Interviewer: What is the target?

Designer: It is ribosomal protein S9, part of the bacterial 30S subunit, from the Parcubacteria group.

Interviewer: These are the sequences, beginning with the target: MPEQKQTYVTAVGRRKTASARVKLTPAKENSVTVNGQSAREYFKTSERESITGDAFKAGEWKNNYEVQARVKGGGVAAQAVAVRHAISRAITQMEEGSRPALKAAGFLKRDPRAVERKKPGLRKARKSPQWSKR

The starting design is an 81-residue minibinder: PGPGEVDRAQDIIQDLWNEAVRQGDSEAFVRAMRQRQSAVWRQAMREDIPWYKGVVKNSKVEFTIAENQELIRLMQELLAQ

In silico complex, binder last:
Amino acid sequence: MPEQKQTYVTAVGRRKTASARVKLTPAKENSVTVNGQSAREYFKTSERESITGDAFKAGEWKNNYEVQARVKGGGVAAQAVAVRHAISRAITQMEEGSRPALKAAGFLKRDPRAVERKKPGLRKARKSPQWSKR
Amino acid sequence: PGPGEVDRAQDIIQDLWNEAVRQGDSEAFVRAMRQRQSAVWRQAMREDIPWYKGVVKNSKVEFTIAENQELIRLMQELLAQ
């Protein structure tokens, strides 16, 4: 029962209206599966497929990973970027010290408005999130 | 329920399942999900089952196959209630 300790991680990535959820599991070789198909089959072009592998090349990681991704929304190009974002966030959980390289490559940005801007008025620096909070 | 609410629920379901797997206690997942029976939680489970089935179909890691098969079974049972 307890011997089934799992070392995988999950993460969510986003680009515009596209979202991707990934499960990143140590494996013998890097691979990416999207919505039940290989990334090559799903994305059709080598350009979009290569985006899904960008995070593996951003640094010298200790492991190879099998990635299972689910994508929703947006167009396929945005979905490929969302997958890269999700894989990058998952690698930061699995590989110590990976965050600077992934950030320098720009792979940890989630969308053009990822950094919340401070705005006057309704205390939007704490937005809306609202009113009650913390 | 809106798409953002369902997406957040799916993240929580995954976190609850990951913890249950780490502890070897799938009943903890079931207990947590019985407290989460609103429409958003049920839709989150319905929309995620095909994803988990895809993981089972495509994974080459036997533990991953087995734990996702169990998760699918449990979510289907919860939805049948």

Where does it sit?

Designer: Its helices lie against the target's exposed strands and nearby loops, a largely polar surface. All structures and effects here are a model's predictions, plausible but never checked by experiment. Each mutant is compared with the template, the best design so far.

Interviewer: What does D48Y do in the binder's third helix?

Designer: It is predicted to be neutral. Asp48 forms salt bridges with the target's Arg21 and Arg70, while tyrosine rests against Arg70. Packing may compensate for the lost charge, and the template stays.

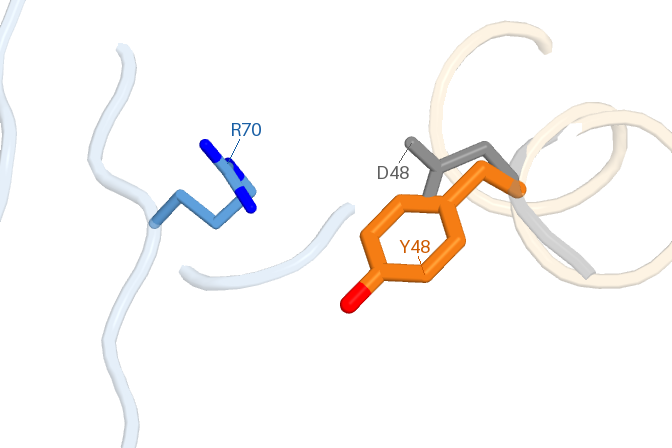
D48Y beside the target's Arg70, with the old side chain gray, the new one orange and target residues blue. Here and below, any dashes link polar atoms that lie close in one sampled model; the description keeps to bonds found in a majority of the models.

Interviewer: And G24S, in a loop?

Designer: Predicted affinity holds steady. Glycine grazes the target's Met1 and serine grazes its Glu3, so the position seems peripheral. Binder Val61 picks up packing against target Thr25, but the swap is not kept.

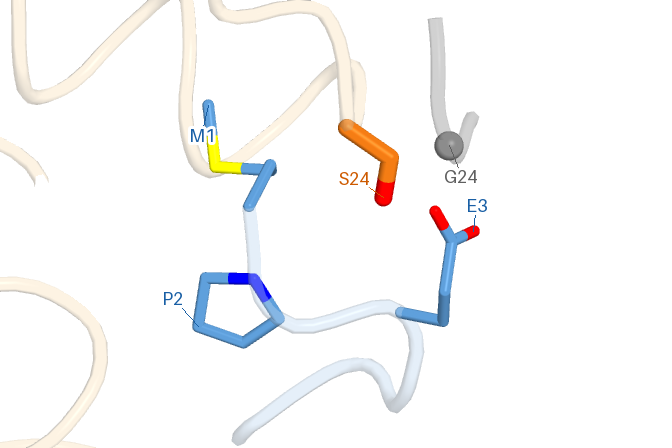
G24S near the target's Met1, Pro2 and Glu3.

Interviewer: How about D48N with E67D?

Designer: That is a large predicted loss, and the model cannot place the binder reliably. Asparagine removes the charge facing target Arg21 and Arg70. Aspartate shortens a side chain that reaches target Tyr8 and Lys23. Either could be responsible.

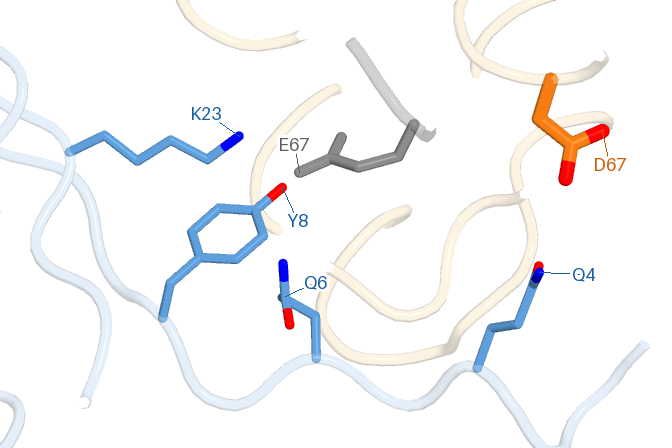
E67D with the target's Tyr8 and Lys23.

Interviewer: What about E47R plus S59R?

Designer: The mutant badly underperforms in silico, with no dependable pose. Binder Glu47 pairs with target Lys72, which arginine would probably repel. Binder Ser59 hydrogen-bonds to target Glu66, where arginine may be too bulky despite its complementary charge.

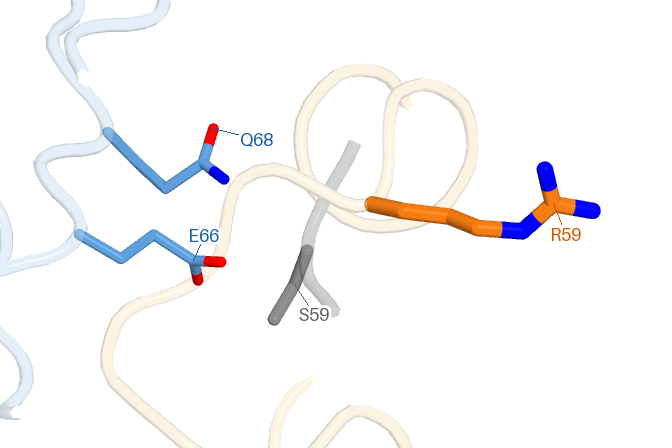
S59R with the target's Glu66 and Gln68.

Interviewer: How do N18S and V55P fare together?

Designer: Predicted affinity falls sharply, and the docking becomes uncertain. Binder Asn18 only brushes target Tyr8 and Thr10, whereas Val55 sits against target Gln68. Proline could distort the third helix, though the two effects aren't separated.

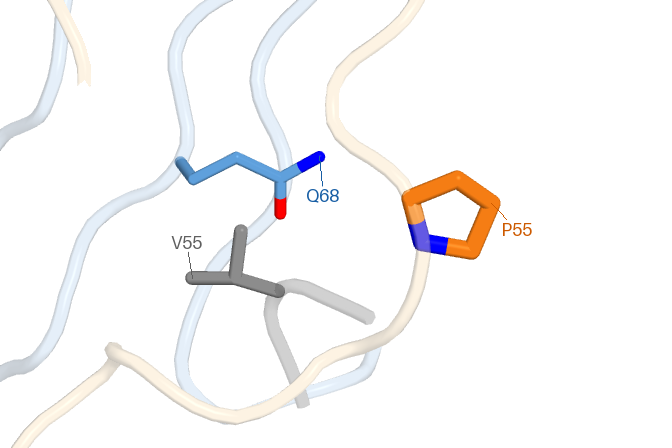
V55P beside the target's Gln68.

Interviewer: And Q10E with G54Y?

Designer: The pair is predicted to be strongly deleterious, leaving no trustworthy complex. Binder Gln10 hydrogen-bonds to target Arg21 and Arg70, so glutamate looks chemically reasonable. Gly54 lies just off target Gly36 and Gln68, where a ring may not fit, but neither swap can be singled out.

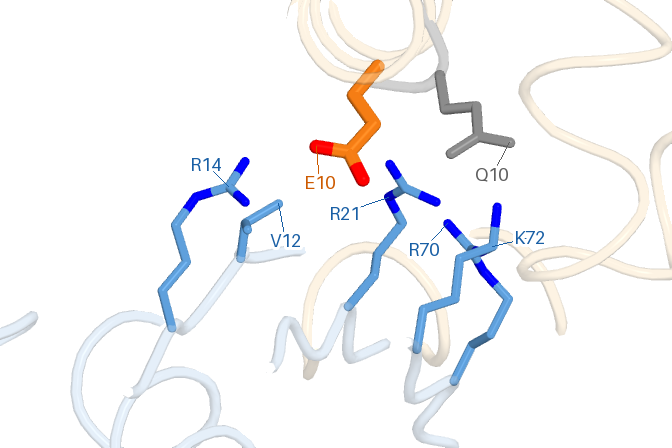
Q10E among the target's Arg21, Arg70 and Lys72.

Interviewer: What happens with D11G and F63W?

Designer: There is no clear predicted change. Binder position 11 hardly meets target Arg21 with either residue. Phe63 only skims target Gln4, while tryptophan packs against the target's Pro2 and Gln6 and hydrogen-bonds to the backbone of its Gln4.

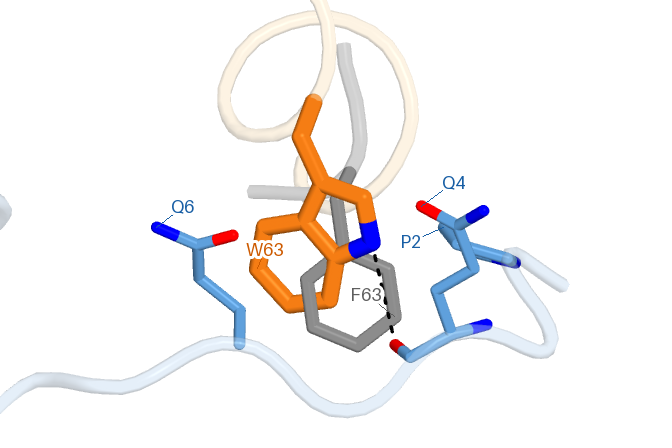
F63W with the target's Pro2, Gln4 and Gln6.

Interviewer: And F63W alone?

Designer: It performs like the template in silico. Tryptophan covers target Pro2, Gln4, Lys5 and Gln6 with the same hydrogen bond, and binder Arg22 gains a backbone hydrogen bond with target Lys5. The added contacts don't explain the flat result, and Phe63 stays.

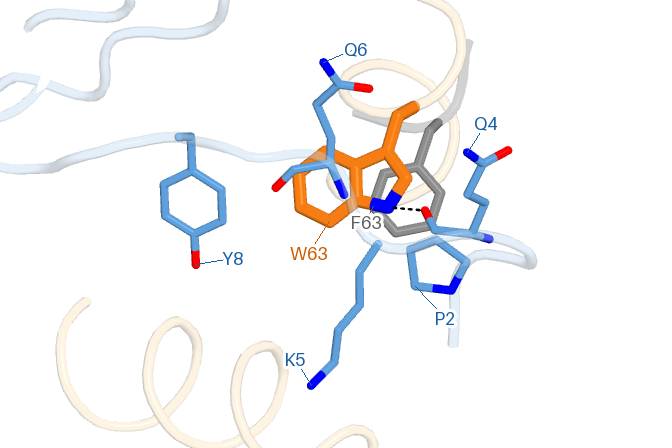
F63W along the target's Pro2, Gln4, Lys5 and Gln6.

Interviewer: What does V55G do?

Designer: Predicted affinity drops steeply, and the pose is unresolved. Glycine removes the side chain that rests on target Gln68 and tends to loosen helices. Like the proline mutant, it suggests this position needs both some bulk and an intact helix.

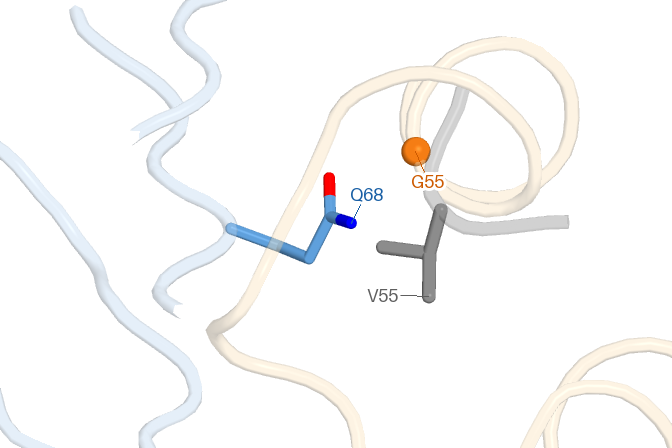
V55G beside the target's Gln68.

Interviewer: How about E47I with S59I?

Designer: It is a heavy predicted loss, without a credible docked structure. Isoleucine can replace neither the salt bridge to target Lys72 nor the hydrogen bond to target Glu66, so both charged partners may go unsatisfied.

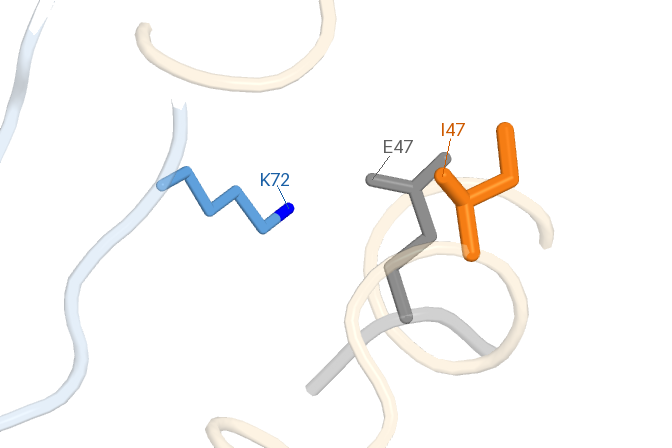
E47I beside the target's Lys72.

Interviewer: And N58D with S59L?

Designer: This mutant underperforms by a wide margin in silico, its placement uncertain. Binder Asn58 lightly touches several target residues, including Glu66, which aspartate might repel. Leucine cannot hydrogen-bond to that glutamate. All three Ser59 replacements accompany large predicted losses, but each comes with a second swap.

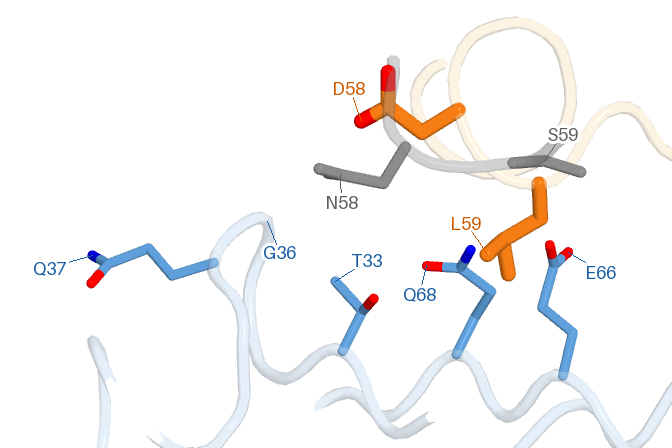
N58D and S59L near the target's Thr33, Gly36, Glu66 and Gln68.

Interviewer: What about N68Q, in the fourth helix?

Designer: It is predicted to be highly deleterious, and no reliable pose emerges. Binder Asn68 hydrogen-bonds to target Lys23. Glutamine offers the same amide one carbon farther out, so reach probably matters.

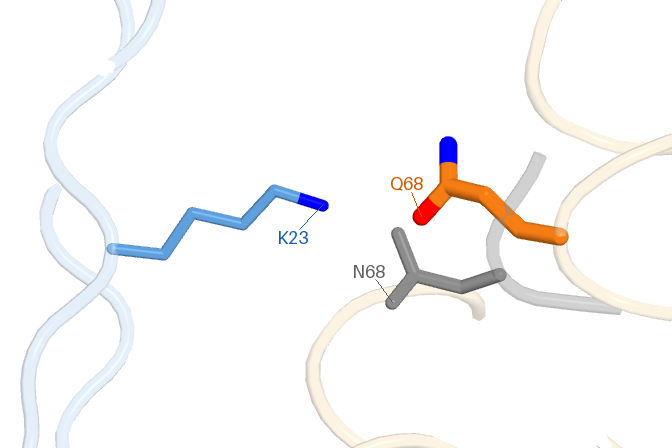
N68Q beside the target's Lys23.

Interviewer: And W51Y, in the third helix?

Designer: Predicted affinity rises sharply. Tryptophan lies against target Arg70, while tyrosine keeps that contact and adds target Asn35. The smaller ring may let the helix seat better. This mutant becomes the template.

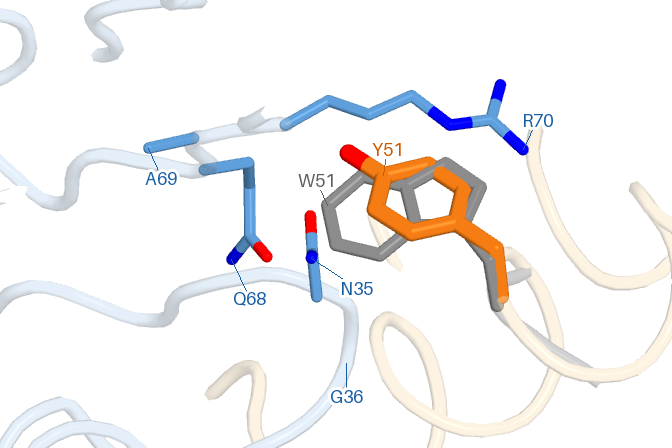
W51Y among the target's Asn35, Gln68 and Arg70.

Interviewer: What does Q10D do on that template?

Designer: It brings a large predicted loss. Binder Gln10 now hydrogen-bonds to target Lys72, and aspartate turns that into a salt bridge. However, binder Asp7 loses its backbone hydrogen bond to that lysine, and Asp11 loses its salt bridge. One new pairing seems to disrupt a shared network.

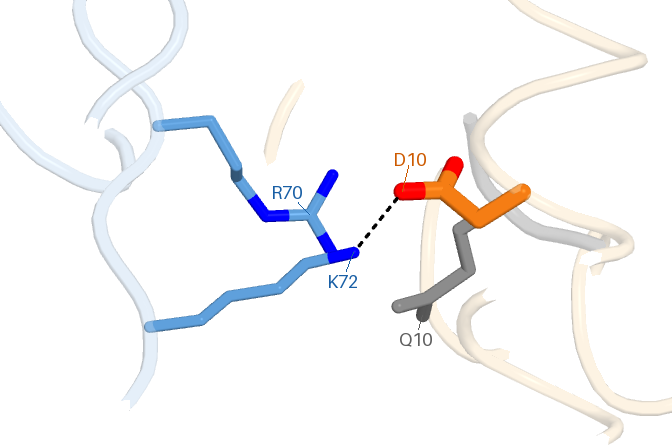
Q10D with the target's Arg70 and Lys72.

Interviewer: What about D48Y in this background?

Designer: Here it greatly underperforms in silico. Tyrosine trades the salt bridge with target Arg70 for packing and a hydrogen bond. Binder Asp11 now pairs with Arg70 and Thr64 bonds to target Glu66, but Asp7 releases target Lys72. Given the earlier neutral result, the value of Asp48 apparently depends on its surroundings.

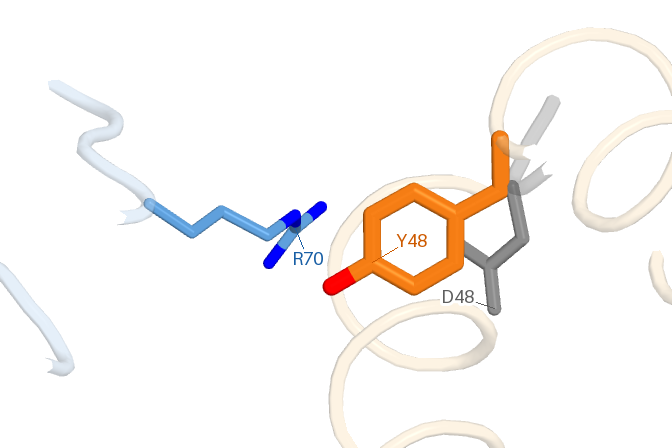
D48Y beside the target's Arg70.

Interviewer: And Y51M?

Designer: It is predicted to be neutral. Methionine packs against target Asn35 and Arg70 as tyrosine does, so a ring seems optional. Binder Gln10 and Thr64 gain hydrogen bonds to target Arg70 and Glu66 respectively, while Asn58 leaves target Thr33. Tyr51 stays.

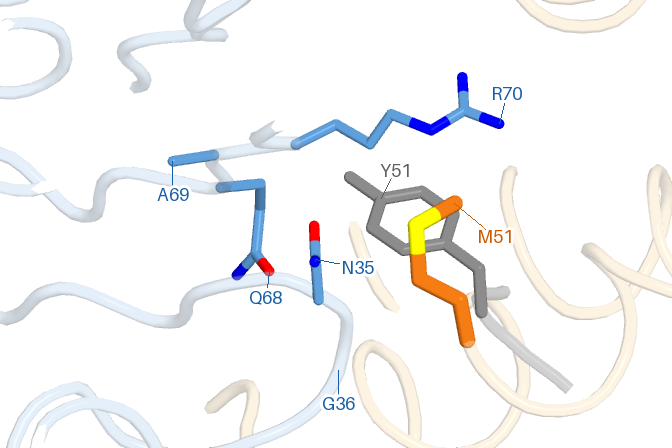
Y51M among the target's Asn35, Gln68 and Arg70.

Interviewer: How does Y51Q compare?

Designer: Predicted affinity plunges, and the model finds no convincing pose. Glutamine is about methionine's size but much more polar. Packing against target Asn35 and Arg70 seems to call for a largely nonpolar side chain less bulky than tryptophan.

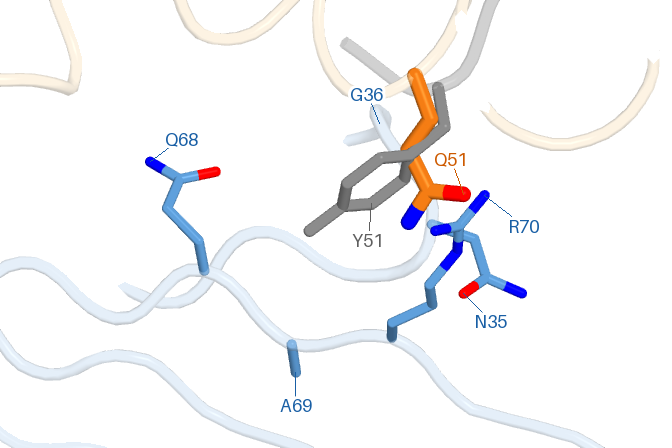
Y51Q among the target's Asn35, Gln68 and Arg70.

Interviewer: What about V55T with E67Y?

Designer: The mutant outperforms the template in silico and replaces it. Threonine, branched like valine, keeps the packing on target Gln68. Tyrosine exchanges the salt bridge with target Lys23 for packing on that lysine and target Tyr8.

The pose also shifts. Binder Gln10 settles against target Lys72, Trp17 meets target Pro2, and Asn18 hydrogen-bonds to target Tyr8, while binder Lys60 loses its backbone bond to target Glu66. Neither swap can take the credit alone.

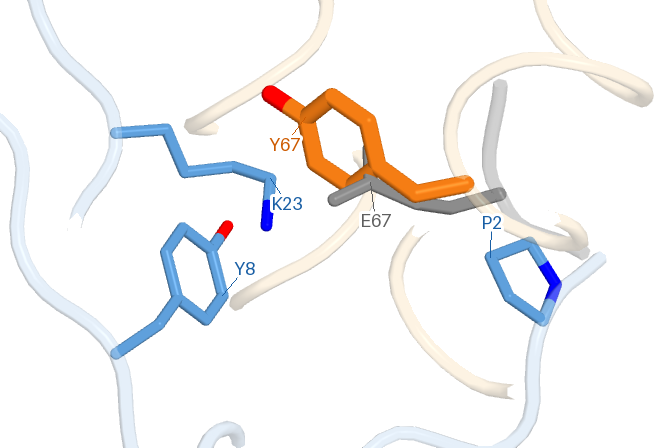
E67Y with the target's Pro2, Tyr8 and Lys23.

Interviewer: Which design comes out best?

Designer: That mutant, which carries W51Y, V55T and E67Y. It shows a large predicted gain over the start, with a confidently modelled interface.

Its sequence is: PGPGEVDRAQDIIQDLWNEAVRQGDSEAFVRAMRQRQSAVWRQAMREDIPYYKGTVKNSKVEFTIAYNQELIRLMQELLAQ

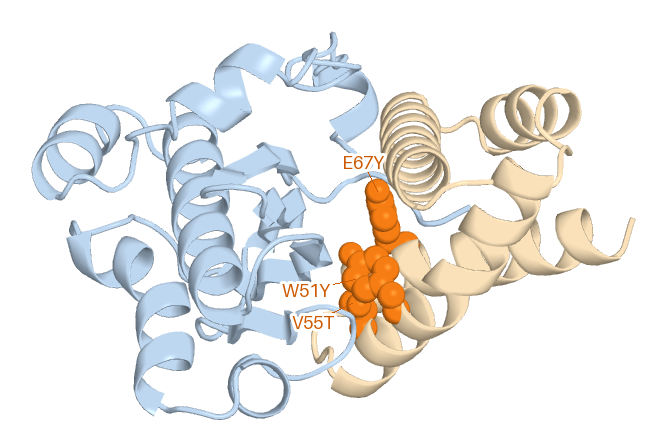
The final complex, with the target pale blue, the binder pale orange and the side chains at positions 51, 55 and 67 as orange spheres.

Interviewer: So what does this target want from a binder?

Designer: The predictions favor packing along its long polar side chains, with well-placed polar partners alongside. At binder position 51, they prefer tyrosine or methionine against target Asn35 and Arg70. Position 55 suits valine or threonine against target Gln68. Tyrosine at 67 fits against target Tyr8 and Lys23, though it only appears together with Thr55.

Among the polar contacts, they favor keeping binder Asp48 for target Arg70, and Gln10 with Asp7 and Asp11 around target Lys72. Binder Asn68, which ends up bonded to target Gln68, is best left at its own length. Binder Ser59 facing target Glu66 is probably worth preserving, on less direct evidence.

They argue against glycine and probably proline at 55, glutamine at 51 or 68, aspartate at 10, and tyrosine at 48 once Tyr51 is present. Enlarging position 63 to cover more of the target's N-terminal tail brings no predicted gain.